A tyrosine on a helix, the only helical residue in the site, sits beside a stretch of strand and loop rich in isoleucine and proline, with aspartates in the neighbouring loops. This surface belongs to a PRC-barrel domain-containing protein from Thermoplasma, and the binder is a nanobody. All the structures and binding effects here are computed, so however reasonable they look, none has been measured.

Target sequence: MSSFEAYTIENLRGKYVYTNKGIFVGQVSDVILDFDNNVVHGLFIAKTNEKLVKDGDPISIPYNYVRSIGDIIILKSFPDLMHI

Starting nanobody: QVQLVESGGGLVQAGGSLRLSCAASGRTFSINIMGWFRQAPGKEREIVGAINWRLGSTYYADSVRGRVTISRDYAQNTVYLQMNSLKPEDTAVYYCAAVVNPWLVYARYEGQYDYWGQGTQVTVSS

Structure prediction before any mutation:
């Protein structure tokens, strides 16, 4: 952490996630941890924007795709193949 | 870069059980989801079920729910399909398939799968 505020699972839960182009993805439902590497593995989105993900199916956003976390979460990129 | 080989198919009487195996090789570290599909003669290939490799969660199609179980063996890079209470309608070629896209939690659509095995025949007689 580079600031006073630490991120907790509850602090991340419910945050709105947007692509790098400002398109709404969904809300964080849970956080997947990778204890072997001492990192957050991914952000679980139970219900996604149907324009980005076929049928609004759930996804797990790999944490290395997160650009910034504040009042909202902004991603570095979003894969094109999520509609199939 | 991922190869999948199914085994364990064969002839079984209705009401019987059968376990299929799918051995993965190559760049197995990239696998996110393993799935089983089947294709009966004259029909489209359909999903049977899938297991998220990392999370361990499973998905089953309604047509087989309660009769099949998917499990994995990390040490051998192998996924299993245990089928019980088999019916003649279960007669098909069964395919193992893998998804490498790490964003997917489960994959129910054929187009989401990147690698496919050659298939193994299961025949259920009355």
């Amino acid at each position: 952490m580079s600031s006073f505020e630490a991120y907790t699972i509850e602090n991340l839960r419910g945050k709105y996630v947007y692509t790098n182009k400002g398109i709404f993805v969904g809300q964080v439902s849970d956080v997947i941890l990778d204890f072997d590497n001492n990192v957050v593995h991914g952000l679980f989105i139970a219900k996604t924007n149907e324009k980005l993900v076929k049928d609004g199916d759930p996804i797990s956003i790999p944490y290395n795709y997160v650009r910034s976390i504040g009042d909202i979460i902004i991603l570095k990129s979003f894969p094109d193949l999520m509609h199939i | 870069q991922v190869q999948l080989v199914e085994s364990g198919g064969g002839l079984v009487q209705a009401g019987g059980s059968l376990r299929l195996s799918c051995a993965a090789s190559g760049r197995t570290f990239s696998i996110n989801i393993m799935g089983w599909f089947r294709q009966a003669p004259g029909k489209e290939r359909e999903i049977v079920g899938a297991i998220n490799w990392r999370l361990g969660s499973t998905y089953y199609a309604d047509s087989v729910r309660g009769r099949v179980t998917i499990s994995r063996d990390y040490a051998q890079n192998t996924v299993y399909l245990q089928m019980n209470s088999l019916k003649p309608e279960d007669t098909a070629v069964y395919y193992c398939a893998a998804v490498v896209n790490p964003w997917l939690v489960y994959a129910r659509y054929e187009g989401q799968y990147d690698y496919w095995g050659q298939g193994t025949q299961v025949t259920v007689s009355s």

Numbering runs sequentially along each chain, without an antibody scheme. At the outset, CDR3 supplies most of the interface, lying along target P58 to P62 and reaching Y65, while CDR2 rests on target I32 and H41. Each variant is compared with the incumbent, the best design so far.

N101D, in CDR3, leaves predicted affinity about the same. The asparagine grazes target M82, and the aspartate grazes target L81 instead. The two are similar in shape, and this peripheral position seems to tolerate the charge.

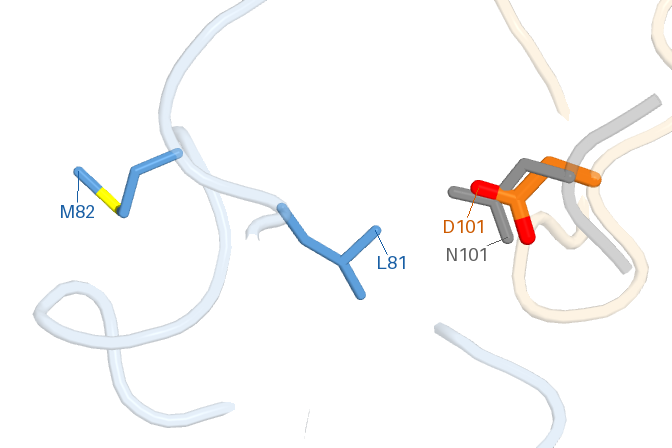
N101D beside target L81 and M82, with the old side chain gray, the new one orange and target residues blue. The close-ups each come from a single predicted structure, whose polar contacts are dashed; the text counts only contacts that most of the models share.

With R54Y in CDR2, predicted affinity is again essentially unchanged. Tyrosine lies against target H41 as arginine does, so this contact apparently has no need of a positive charge.

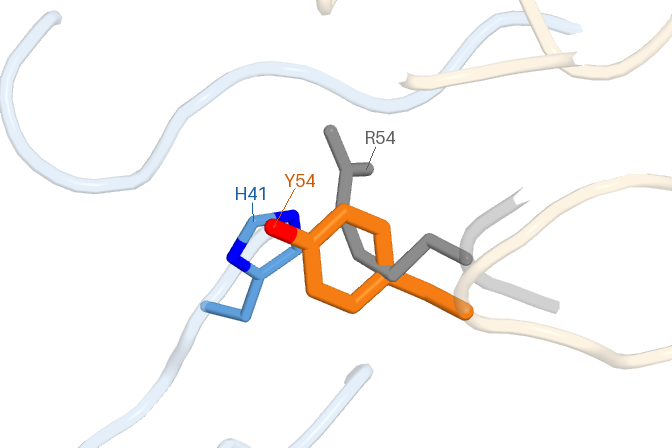
R54Y beside target H41.

W103S, in CDR3, makes predicted affinity far lower. The tryptophan nestles among target I59, I61, P62, Y65, L75, F78, P79 and M82, and its backbone hydrogen-bonds to that of S60. With serine, no reliable complex emerges, presumably because so small and polar a side chain leaves this hydrophobic pocket empty.

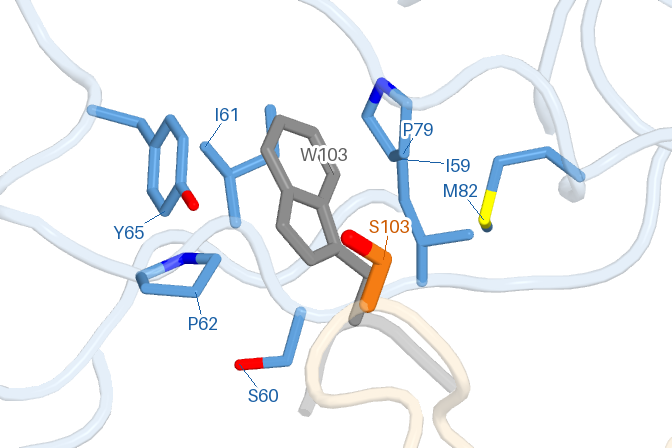
W103S, superimposed on the incumbent, among target I59, S60, I61, P62, Y65, P79 and M82.

Y106F, also in CDR3, makes no appreciable difference to predicted affinity. Phenylalanine keeps the tyrosine's contact with target P58 and also meets D57. Aromatic rings sit well against proline, and the hydroxyl appears dispensable.

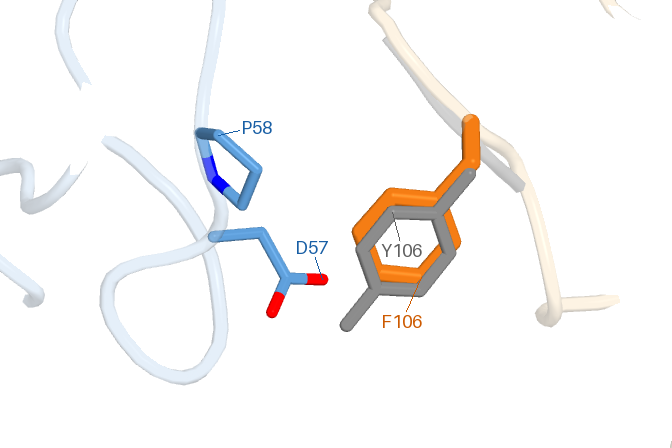
Y106F beside target D57 and P58.

For W103I, predicted affinity is lower. Isoleucine retains the backbone bond to target S60 and the contacts with I59, Y65, F78 and P79, but loses I61, P62, L75 and M82. It is suitably hydrophobic, yet probably too small to fill the space the indole occupies.

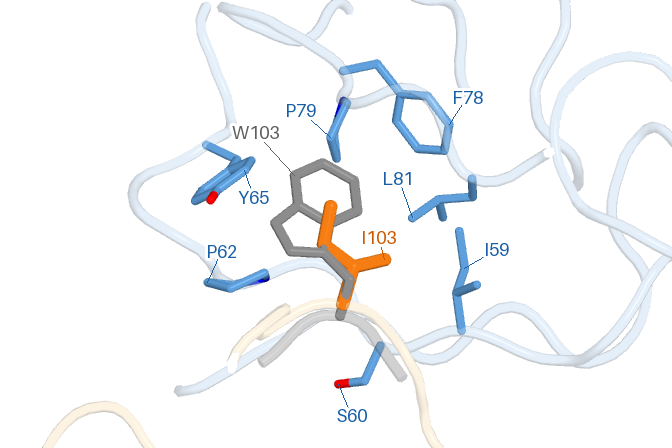
W103I among target I59, S60, P62, Y65, F78, P79 and L81.

Predicted affinity is much lower with Y106D, and the nanobody has no dependable placement on the target. The mutation removes the ring from target P58 and would put a carboxylate near D55 and D57, where repulsion is likely.

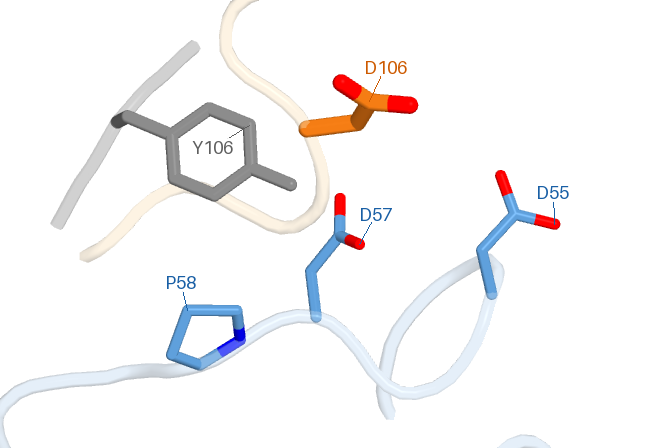
Y106D, superimposed on the incumbent, near target D55, D57 and P58.

N101G gives lower predicted affinity. The glancing contact with target M82 disappears, while binder Y106 picks up D57. Those small shifts hardly explain the result. Since aspartate is tolerated here, glycine may simply leave CDR3 too flexible.

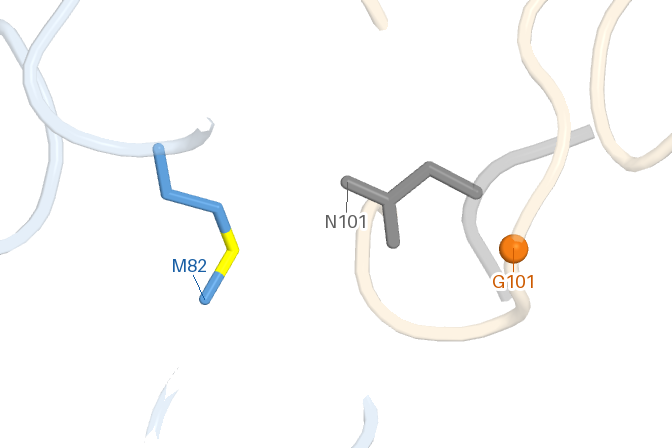
N101G near target M82.

Y106P brings a far lower predicted affinity, with no trustworthy complex to inspect. Proline would offer little of the surface that tyrosine lays on target P58, and its constrained backbone could distort the binder's loop.

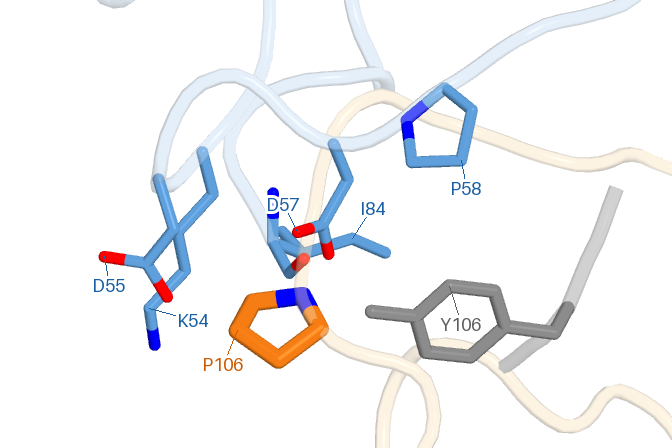
Y106P, superimposed on the incumbent, near target K54, D55, D57, P58 and I84.

After R108Y in CDR3, predicted affinity stays roughly level. The arginine forms salt bridges with target D55 and D57, whereas tyrosine only brushes D57, and binder Y109 also loses its hydrogen bond to D55. Perhaps these polar pairs gain little over their interactions with water.

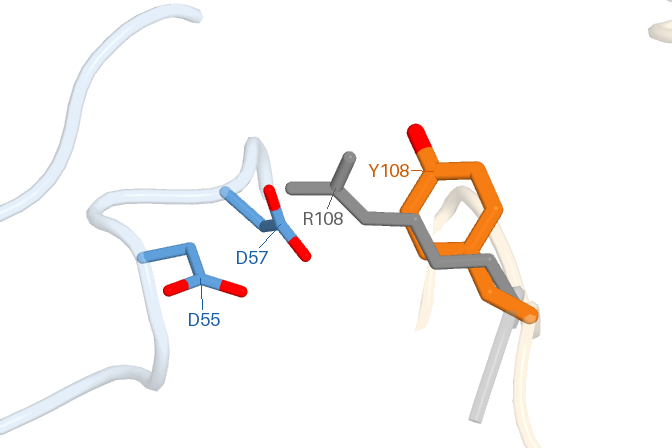
R108Y beside target D55 and D57.

With W103Y, predicted affinity is far lower. Tyrosine keeps the backbone bond to target S60 and much of the pocket, losing L75 and M82 but adding a hydrogen bond to the backbone of S77. The contacts do not explain why it fares worse than isoleucine, though burying a hydroxyl may be costly.

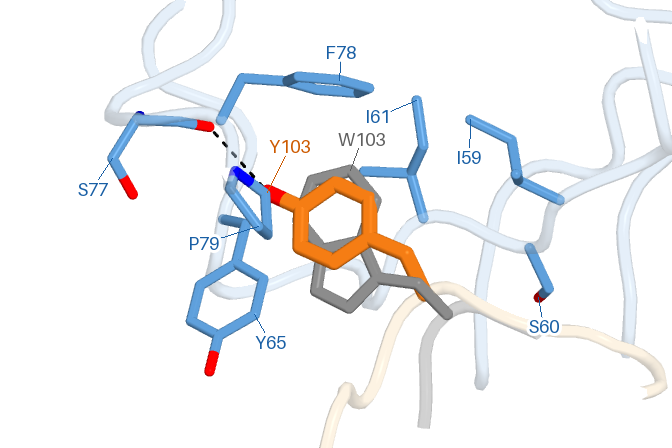
W103Y among target I59, S60, I61, Y65, S77, F78 and P79.

Y109Q, in CDR3, has little effect on predicted affinity. The tyrosine leans on target K54 and hydrogen-bonds to D55, while glutamine merely skims I84. Binder L104 gains a contact with I84, and R108 loses its salt bridge to D57. This edge of the interface seems able to rearrange at little cost.

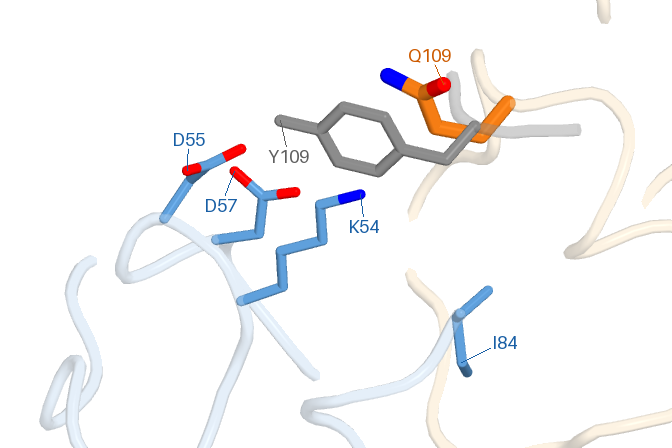
Y109Q near target K54, D55, D57 and I84.

R54I yields higher predicted affinity and becomes the incumbent. Isoleucine contacts target H41, just as arginine and tyrosine do, so the contacts alone do not account for the gain. A compact, branched hydrophobic group may fit this spot better than either larger side chain.

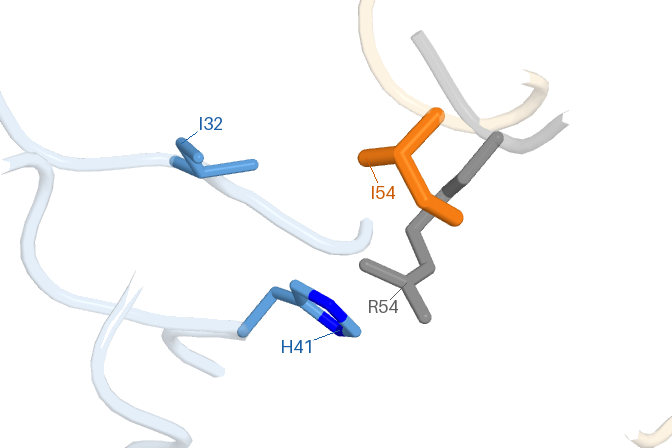
R54I beside target I32 and H41.

On this new background, S57R in CDR2 leaves predicted affinity where it is. Neither serine nor arginine makes a lasting contact with the target, so the added charge seems to have no partner.

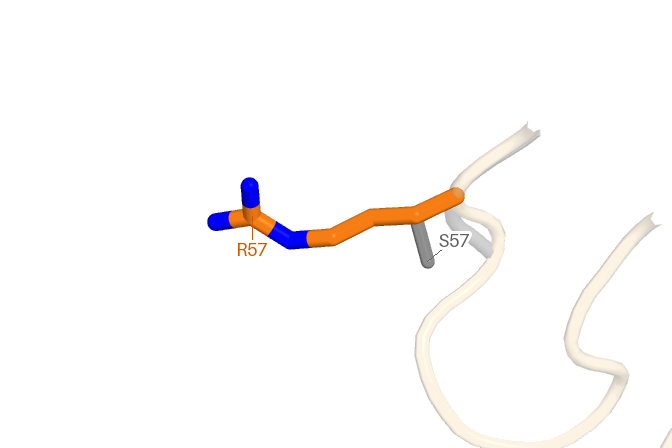
S57R, with no target residue close enough to be drawn.

Predicted affinity also holds steady with Y106R. The incumbent's tyrosine lies against target D57 and P58. Arginine keeps P58 and forms a salt bridge with D57, while binder W103 loses its contact with I59. Together with the phenylalanine and aspartate variants, this suggests that the position needs enough side chain to cover the proline, without a negative charge.

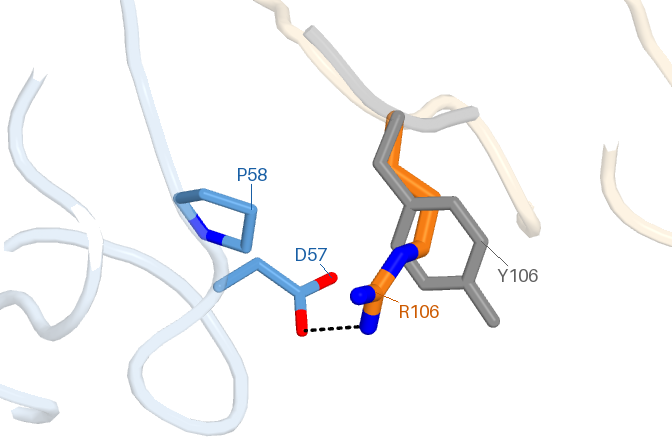
Y106R beside target D57 and P58.

W103K leaves predicted affinity far lower, and no convincing bound arrangement is found. The incumbent's tryptophan occupies the same pocket as before, now touching target L81 in place of M82. Lysine would exchange its broad ring for a thin chain and bring a charge into largely nonpolar surroundings.

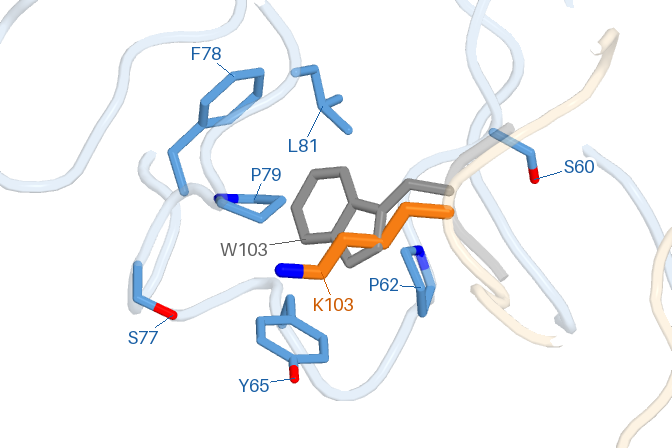
W103K, superimposed on the incumbent, among target S60, P62, Y65, S77, F78, P79 and L81.

L55I, in CDR2, is neutral for predicted affinity. Both isomers rest on target I32, and this hydrophobic contact seems indifferent to where the side chain branches.

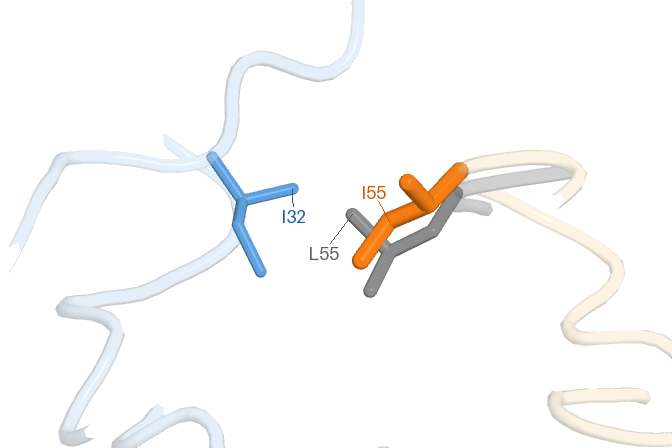
L55I beside target I32.

With Q112V in CDR3, predicted affinity is much the same. Valine meets target I84, the chain's terminal residue, as glutamine does. Making this peripheral contact more hydrophobic brings no evident benefit.

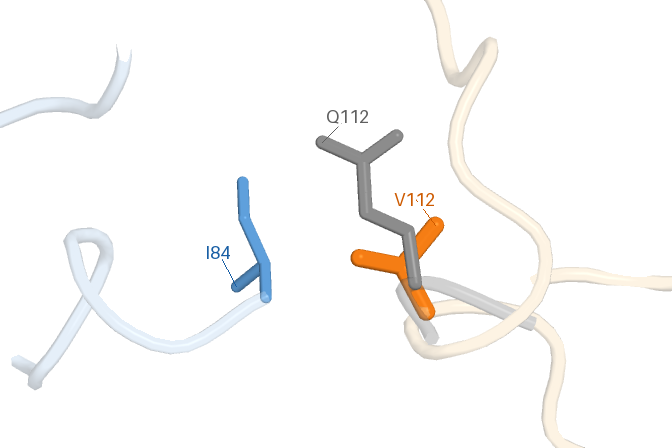
Q112V beside target I84.

W53R, in CDR2, gives higher predicted affinity and is carried forward. The tryptophan has no consistent target contact, but arginine forms salt bridges with target D34 and D36. Around it, binder I54 now reaches D34, framework R72 pairs with D36, and F29 in CDR1 makes a backbone hydrogen bond to N37, although W103 loses target L75. The positive charge plausibly draws this side of the nanobody onto the acidic patch.

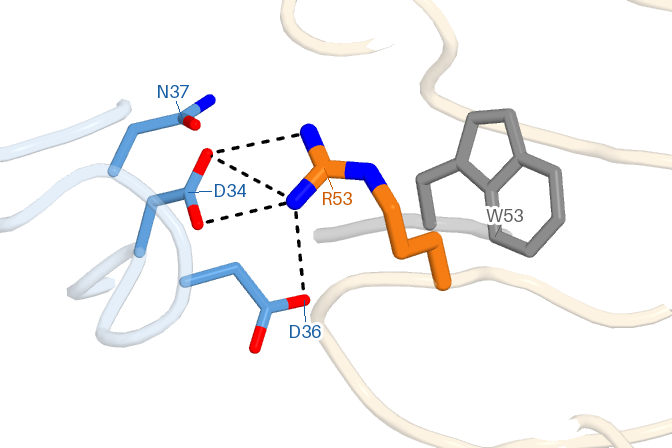
W53R beside target D34, D36 and N37.

The best design overall carries R54I and W53R. Its predicted affinity is far higher than that of the starting nanobody, and its interface is modelled with confidence.

Final nanobody: QVQLVESGGGLVQAGGSLRLSCAASGRTFSINIMGWFRQAPGKEREIVGAINRILGSTYYADSVRGRVTISRDYAQNTVYLQMNSLKPEDTAVYYCAAVVNPWLVYARYEGQYDYWGQGTQVTVSS

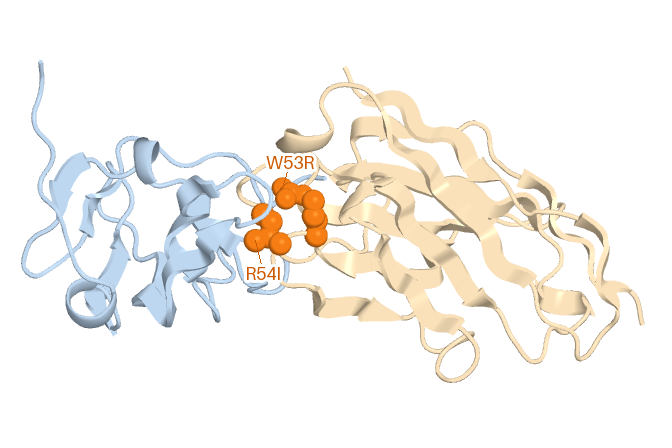
The final complex, with the target pale blue, the binder pale orange and the side chains that differ from the start as orange spheres.

For this target, the predictions favor above all a tryptophan at binder position 103, filling the pocket lined by target I59, I61, P62, Y65, F78, P79 and L81, with its backbone bonded to S60. Binder P102 and V105 flank it, on target P62 and on F44, I59 and S60 respectively, though neither is varied here. Binder position 106 needs an aromatic ring or an arginine over target P58. In CDR2, the favored side chains are arginine at 53 for target D34 and D36, isoleucine at 54 against H41, and leucine or isoleucine at 55 on I32. Binder positions 57, 108, 109 and 112 each tolerate the one substitution tried.

The predictions argue against serine, isoleucine, lysine or even tyrosine at binder position 103, aspartate or proline at 106, and glycine at 101. They also make charge pairing a local matter: arginine improves predicted affinity opposite target D34 and D36, while gaining or losing it opposite D55 and D57 changes little.